# Reading a minibinder's interface with a DUF3316 protein

The target is a DUF3316 domain-containing protein from Gammaproteobacteria, possibly one domain of a longer chain. Its site lies mostly on β-strands, where aromatic and aliphatic side chains mix with polar and charged ones.

Target sequence: MHNLRPLNFSKKLTCSLNAILLTLTLTIVNQAVADETTIVTIPTMNDARVFAEFKDKMPAVVNYFTKSTEEDVIGFYQKEYGQALNQERKRGRLTLNFSQEKHDIRVVISQQNHLRQVDVIIENSTSK

Starting 74-residue minibinder: SRLIYRIFGFASSEEEMEEKVREYIEFWSEEMSENYVLRSFRVSLSEERYPGIIVFDLEIIFIDKEEAAEEALQ

Computed backbone of the complex, before any changes:
Amino acid sequence: MHNLRPLNFSKKLTCSLNAILLTLTLTIVNQAVADETTIVTIPTMNDARVFAEFKDKMPAVVNYFTKSTEEDVIGFYQKEYGQALNQERKRGRLTLNFSQEKHDIRVVISQQNHLRQVDVIIENSTSK
Amino acid sequence: SRLIYRIFGFASSEEEMEEKVREYIEFWSEEMSENYVLRSFRVSLSEERYPGIIVFDLEIIFIDKEEAAEEALQ
């Protein structure tokens, strides 16, 4: 009669210790990485055809085309960012400027035949 | 007749700018292809400055197929 069945505690302990060490390592790395990047989401019209998007750093930029009218685009971004601080048309481009807490937002709308080109640029505000 | 388009573009490098220019031209060439052909384009750097971002102006000239056919007679 043999009760020589080894307790699997050494194998289980070894696996558990390895799992604990991996978990601690992942936790430390995740905390350090999570605080390095600021991400800003820029909303677009539902039918947007996006040609450029820079969202992993500031300035954040999106460039897209839409079938929506200039008025619809204006209304869309005023709903998102509040009343535009100013509105200026130059060489066929309409520029709207917004300020929202720590961000300066610039929306440029250009008529391109049956489409509007929309450019949204968000910068960190240097409030003084 | 002619159509002149001015496109405001963004890129993270000169190489990416060249790729974006091709993409814009291909897109607009397809959109206009029923009645127009590409005549020429020009890229220039904008005075707008953003850190790490190239801002460029792309001017595209399309001419209608009738005008293109008249030029091809030479």
């Amino acid at each position: 009669m043999h009760n020589l069945r080894p307790l699997n505690f050494s194998k289980k302990l070894t696996c558990s210790l390895n799992a604990i060490l991996l978990t601690l390592t992942l936790t430390i790395v995740n905390q350090a990485v999570a605080d390095e990047t600021t991400i800003v989401t820029i909303p677009t019209m539902n039918d947007a055809r996006v040609f450029a998007e820079f969202k992993d750093k500031m300035p954040a930029v999106v460039n897209y085309f839409t079938k929506s009218t200039e008025e619809d685009v204006i209304g869309f971004y005023q709903k998102e960012y509040g009343q535009a601080l100013n509105q200026e048309r130059k060489r066929g481009r309409l520029t709207l400027n917004f300020s929202q807490e720590k961000h300066d937002i610039r929306v440029v709308i250009s008529q391109q035949n049956h489409l509007r080109q929309v450019d949204v640029i968000i910068e960190n505000s240097t409030s003084k | 007749s002619r159509l002149i388009y001015r496109i405001f573009g963004f890129a993270s490098s000169e190489e990416e700018m060249e790729e974006k220019v091709r993409e814009y031209i291909e897109f607009w060439s397809e959109e206009m292809s029923e009645n127009y052909v590409l005549r020429s384009f020009r890229v220039s750097l904008s005075e707008e400055r953003y850190p790490g971002i190239i801002v460029f102006d792309l001017e595209i000239i399309f001419i209608d197929k009738e005008e293109a056919a008249e030029e091809a007679l030479q």

The binder meets this site mainly through its first strand, its first helix and a loop. All structures and outcomes here are computed, not measured. Each mutant is made from, and compared with, the incumbent, the best design so far. Mutations always refer to the binder.

## 1. Lys20Ile/Phe27Asp/Ile53Trp

On the first helix, Lys20 hydrogen-bonds to the backbone of target Phe51, and Phe27 rests against target Arg49, Phe51 and Leu115. Loop residue Ile53 grazes target Phe54, Pro59 and Val61. What happens when all three change?

Result: A predicted loss, with no reliable placement of the binder. Aspartate probably suits the largely nonpolar patch poorly, but the three effects cannot be separated.

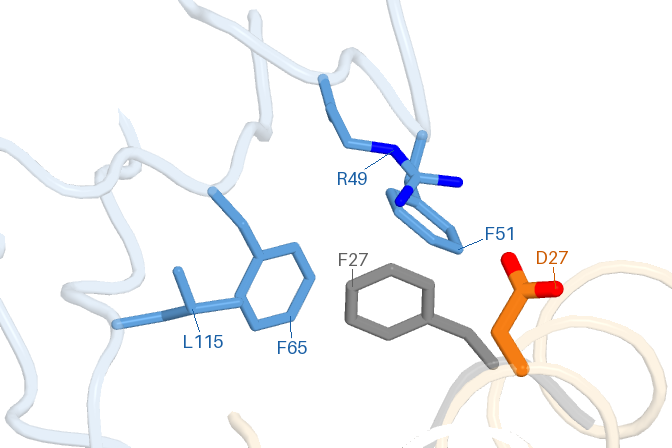
Phe27Asp overlaid on the incumbent's pose, with the old side chain gray, the new one orange, and target Arg49, Phe51, Phe65 and Leu115 blue. In every panel, a dashed line is a polar contact in that particular model; some don't hold up in repeat predictions, and the text doesn't count them.

## 2. Glu16Trp/Tyr50Glu/Pro51Tyr

Helix residue Glu16 brushes target Phe54. In the loop, Tyr50 and Pro51 lean on target Pro59, while Tyr50 also contacts target Ile121 and Glu123 and hydrogen-bonds to Arg106. How does redistributing rings and charge fare?

Result: The combination is predicted to impair binding, and the complex becomes uncertain. One possible cause is a carboxylate placed beside nonpolar residues and the target's acidic Glu123.

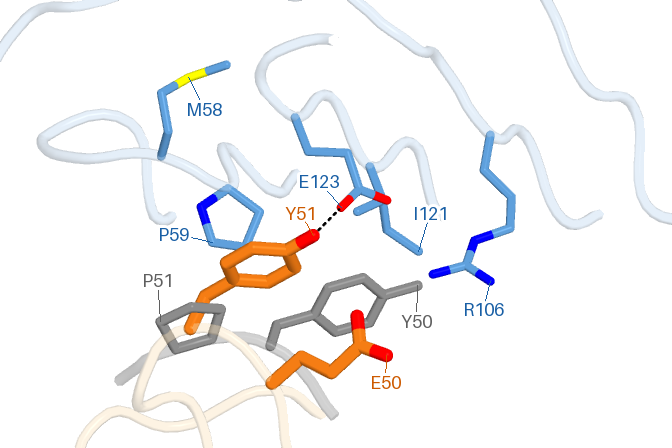
Tyr50Glu/Pro51Tyr beside target Pro59, Arg106, Ile121 and Glu123.

## 3. Phe10Tyr

Phe10, on the first strand, lies across target Val61, Asn63, Asp119 and Ile121. What does adding a hydroxyl do?

Result: A large predicted gain makes this the incumbent. Tyr10 hydrogen-bonds to target Asp119 and keeps the other contacts except Ile121, while binder Ile53 settles against target Val61. Tyrosine likely suits this mixed patch by offering both a ring and a donor for the carboxylate.

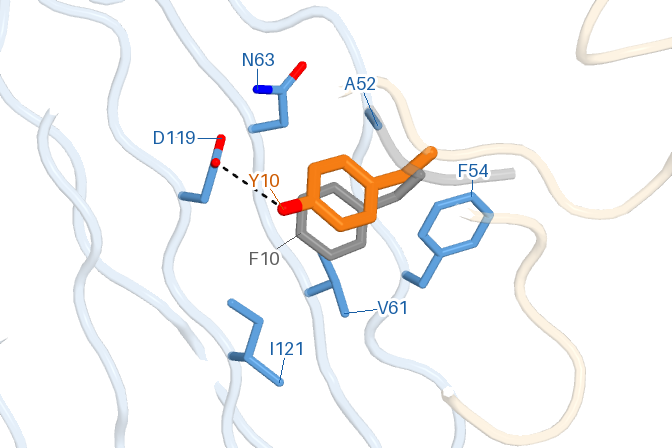
Phe10Tyr among target Val61, Asn63, Asp119 and Ile121.

## 4. Phe27Ile

The Phe27 ring covers target Arg49, Phe51 and Leu115. Can a branched aliphatic side chain take its place?

Result: This is a predicted loss. Ile27 no longer reaches target Leu115, and binder Tyr24 loses target Phe65, suggesting that shape and reach matter alongside hydrophobicity.

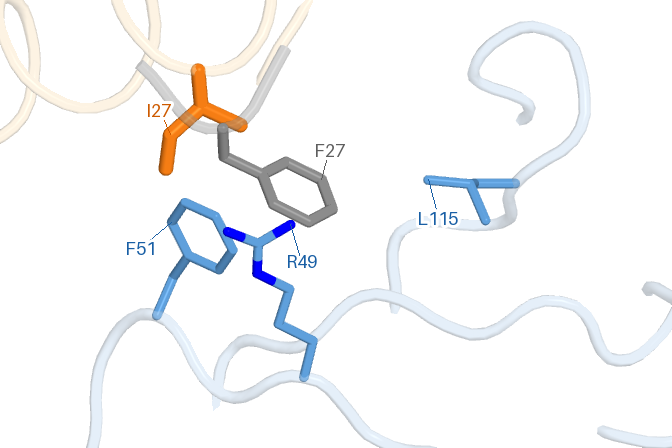
Phe27Ile with target Arg49, Phe51 and Leu115.

## 5. Lys20Met

Lys20 donates a hydrogen bond to the target's backbone at Phe51. What follows from an uncharged side chain of similar length?

Result: The predicted loss is large, and no dependable binding arrangement emerges. Methionine cannot donate that bond, so the lysine's amino group probably helps anchor the helix.

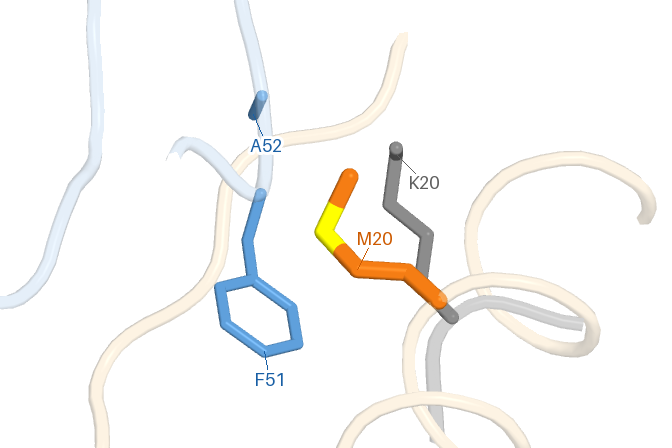
Lys20Met overlaid on the incumbent's pose, near target Phe51 and Ala52.

## 6. Ser12Glu/Glu23Tyr/Phe27Gln

Loop residue Ser12 skims target Phe54, helix residue Glu23 skims target Phe51, and Phe27 sits on target Arg49, Phe51 and Leu115. What if the ring moves one helical turn and the loop gains a charge?

Result: These mutations are predicted to impair binding. The binder shifts, with Glu12 contacting target Phe54 and forming a salt bridge to Lys57, and Tyr23 meeting target Phe51. Gln27 makes only glancing contact, and the new interactions may not repay that loss.

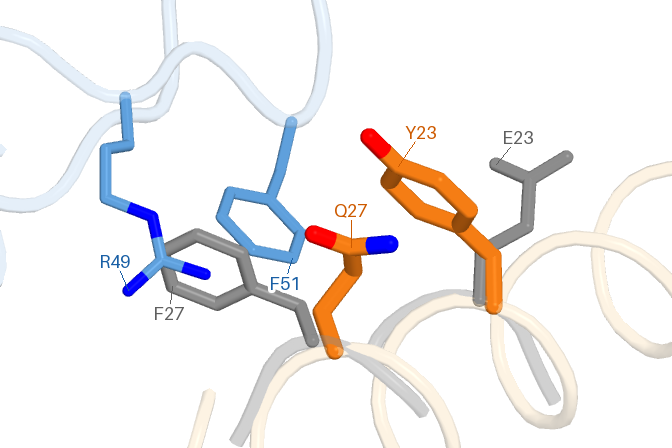
Glu23Tyr/Phe27Gln near target Arg49 and Phe51, with the incumbent overlaid on the mutant's pose.

## 7. Arg6Gln

Arg6, on the first strand, makes a backbone hydrogen bond to target Gln112. Does its side chain matter?

Result: Predicted binding is essentially unchanged, and the incumbent stays. Gln6 keeps the bond, as one might expect of a main-chain interaction.

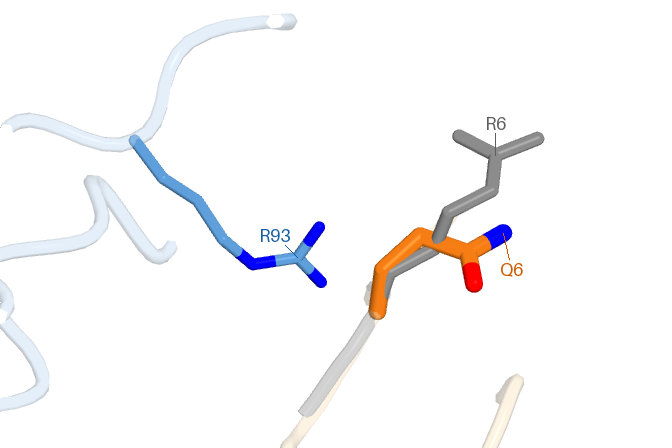
Arg6Gln and target Arg93, with the incumbent overlaid on the mutant's pose.

## 8. Ile7Gln

Next along the strand, Ile7 lightly touches target Phe65, Gln112 and Gln117. How does a polar replacement fare?

Result: A predicted tie, so isoleucine stays. Gln7 also makes only faint contacts, which may explain the tolerance. Elsewhere, binder Glu48 loses its salt bridge to target Arg106 without evident cost.

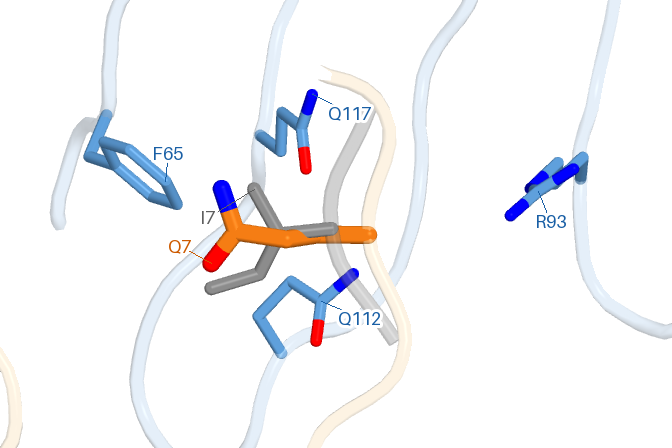
Ile7Gln near target Phe65, Arg93, Gln112 and Gln117.

## 9. Asp57Thr

Asp57, on the third strand, forms a salt bridge with target Arg93 in the starting design but only grazes it in the incumbent. What does removing the charge do?

Result: The prediction hardly moves, and the mutation is not kept. Thr57 has no consistent target partner, and the aspartate was apparently contributing little.

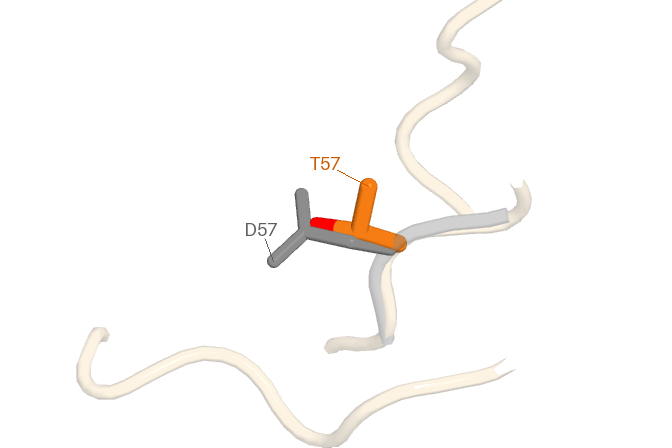
Asp57Thr, with the incumbent overlaid on the mutant's pose and no target residue close enough to draw.

## 10. Tyr10Gln/Ile53Leu

Tyr10 contacts target Val61 and Asn63 and hydrogen-bonds to Asp119, while Ile53 lies against target Pro59 and Val61. Can another donor and another aliphatic residue fill these roles?

Result: The pair brings a large predicted loss and leaves the binder's position unresolved. Glutamine lacks the ring's surface and reach, a plausible cause, though Leu53 may contribute.

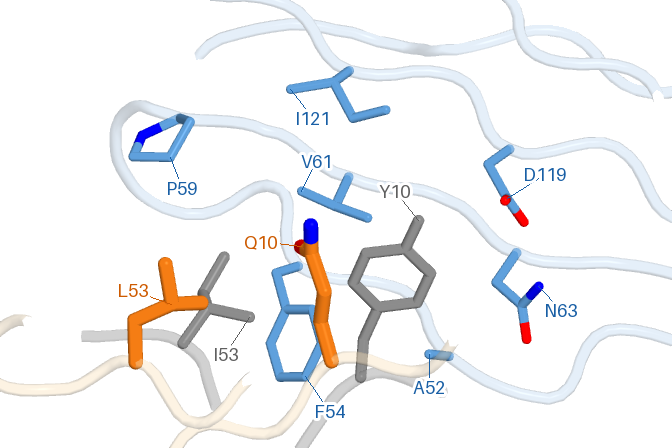
Tyr10Gln/Ile53Leu overlaid on the incumbent's pose, beside target Pro59, Val61, Asn63 and Asp119.

## 11. Tyr50Asp

Tyr50 hydrogen-bonds to target Arg106 and rests on Ile121 and Glu123. How does a short acid fare among these neighbors?

Result: It is predicted to impair binding greatly, with no trustworthy pose. Aspartate could in principle pair with the arginine, but lost nonpolar contact and repulsion from target Glu123 likely outweigh that.

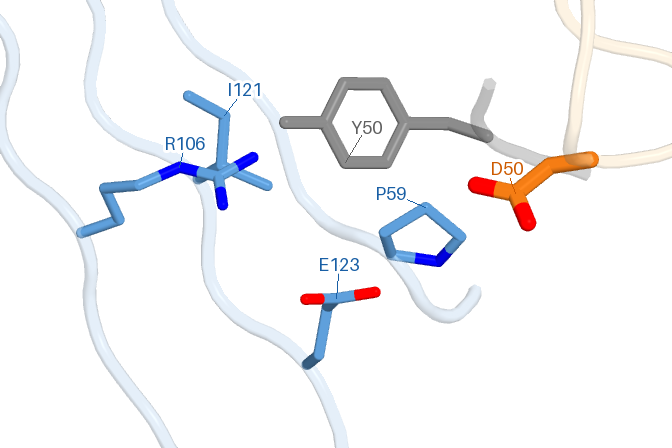
Tyr50Asp overlaid on the incumbent's pose, near target Pro59, Arg106, Ile121 and Glu123.

## 12. Phe8Arg/Trp28Leu

Strand residue Phe8 leans on target Arg93 and makes a backbone hydrogen bond to Gln117. Helix residue Trp28 covers target Phe65, Gln112 and Leu115. What happens without both aromatics?

Result: A large predicted gain, and a new incumbent. Arg8 makes backbone hydrogen bonds to target Asn63 and Gln117, despite lying near the like-charged Arg93, while Leu28 just brushes target Leu115. Binder Ile7 and Ser12 now engage target Phe65 and Phe54 respectively, and binder Glu31 trades target His114 for a salt bridge with Lys67. Some loop contacts lapse. Removing bulk may let the strand seat more closely, but neither mutation can be credited alone.

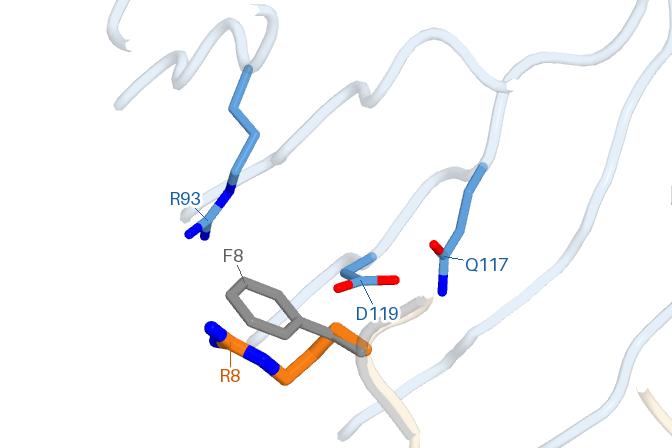
Phe8Arg with target Arg93, Gln117 and Asp119.

## 13. Tyr50Leu

Tyr50 now touches target Pro59 and Ile121 and still hydrogen-bonds to Arg106. What does a purely nonpolar side chain do here?

Result: Leucine is predicted to improve binding and is carried forward. It keeps both nonpolar contacts without the hydrogen bond. Together with the acidic replacements, this suggests that hydrophobic fit matters most here.

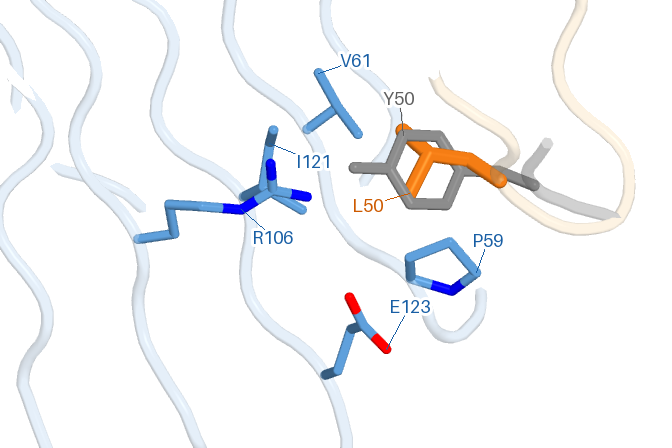
Tyr50Leu among target Pro59, Arg106 and Ile121.

## 14. Glu14Ile/Tyr24Pro/Phe27Tyr

On the first helix, Glu14 has no regular target partner. Tyr24 contacts target Phe51 and Phe65 and hydrogen-bonds to Asn63, while Phe27 spans target Arg49, Phe51, Phe65 and Leu115. How does the interface respond?

Result: Predicted binding stays about level, and the incumbent remains. Ile14 makes no lasting contact, Pro24 retains only target Phe51, and Tyr27 loses target Leu115. Proline usually strains a helix, and binder Arg8 loses its bond to target Asn63. New contacts may compensate: binder Ile4 makes a backbone hydrogen bond to target Asn113, and binder Ile7 meets target Gln112 and Gln117.

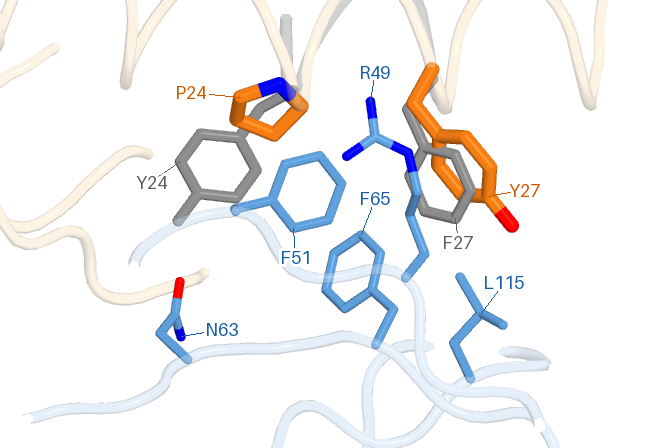
Tyr24Pro/Phe27Tyr beside target Arg49, Phe51, Asn63, Phe65 and Leu115.

## 15. Ser12Lys

Ser12 sits against target Phe54. What does a long, positive side chain change?

Result: There is no appreciable predicted change, so serine stays. Lys12 keeps that contact and adds a salt bridge to target Asp56, while binder Tyr10 regains target Ile121. The bridge may only repay the cost of taking both charges partly out of water.

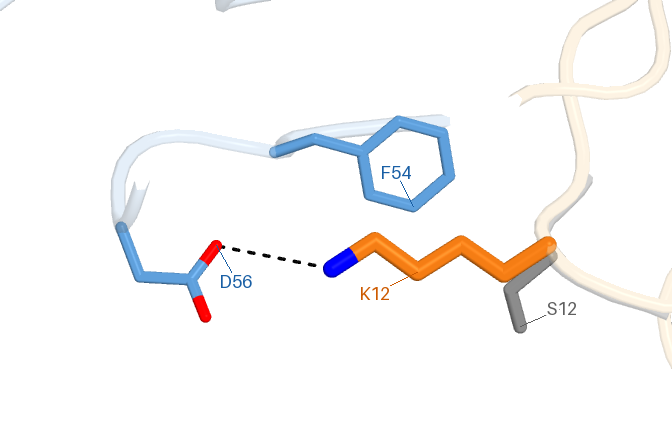
Ser12Lys with target Phe54 and Asp56.

## 16. Glu16Asp/Met32Asn/Asp64Thr

Glu16 and Met32 on the first helix, and Asp64 on the third strand, have no persistent target contacts in the incumbent. Does changing them matter?

Result: The trio gives a predicted gain and becomes the incumbent. Asp16 grazes target Phe54, Asn32 grazes target Asn113, and Thr64 remains unengaged. Binder Lys20 adds contact with target Ala52, and binder Ile53 returns to target Val61. These small adjustments do not clearly explain the gain.

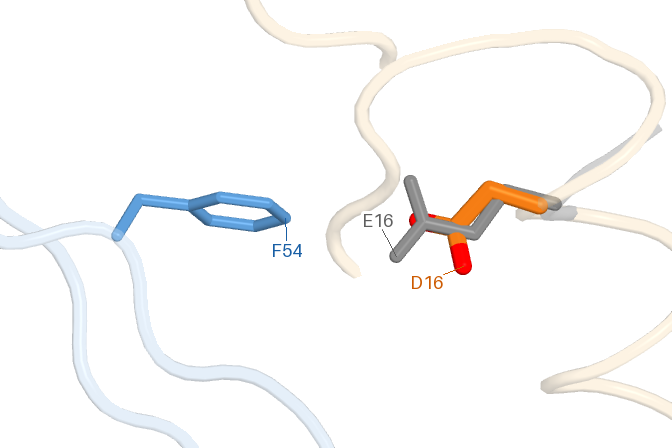
Glu16Asp near target Phe54.

## 17. Ala68Glu

Ala68, on the second helix, makes no sustained contact with the target. What does a negative charge do there?

Result: The mutation is predicted to be neutral and is not kept. Binder Glu31 regains target His114, but Glu68 finds no partner, probably because it lies outside the interface.

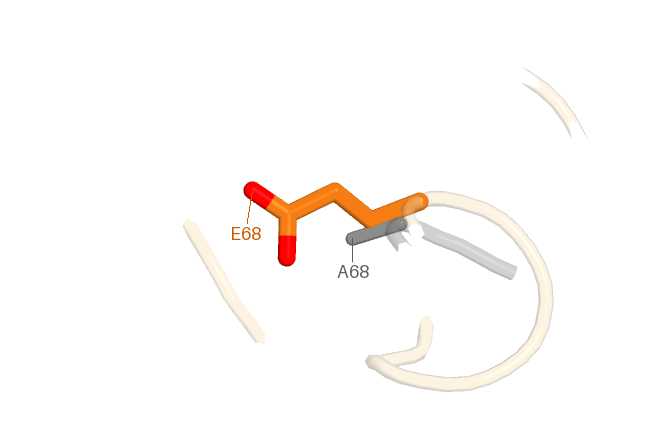
Ala68Glu, with no target residue close enough to draw.

## What this target wants

The best design overall is mutant 16, a large predicted gain over the start. It carries Phe8Arg/Phe10Tyr/Glu16Asp/Trp28Leu/Met32Asn/Tyr50Leu/Asp64Thr, and its interface is modelled with confidence.

Final sequence: SRLIYRIRGYASSEEDMEEKVREYIEFLSEENSENYVLRSFRVSLSEERLPGIIVFDLEIIFITKEEAAEEALQ

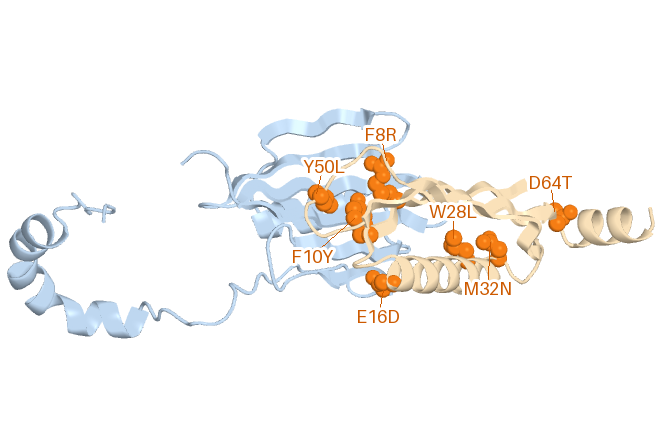
The final complex, with the target pale blue, the binder pale orange, and side chains that differ from the start as orange spheres.

The predictions favor a first strand held by backbone hydrogen bonds from binder positions 6 and 8 to target Gln112, Asn63 and Gln117. At position 10 they favor tyrosine, which covers target Val61 and donates a hydrogen bond to Asp119. Binder Arg8 and Leu28 are supported as a pair, and Asp16, Asn32 and Thr64 only as a group.

On the binder's helix, they favor lysine at 20 to bond with the backbone of target Phe51, and an aromatic ring at 27 for the patch around target Arg49, Phe51 and Leu115. In the loop, they favor leucine at 50 against target Pro59 and Ile121.

They argue against acids at binder position 50, nonpolar replacements at 20, and removing the ring at 27 or, less certainly, at 10. Individual salt bridges at the edges appear to count for little.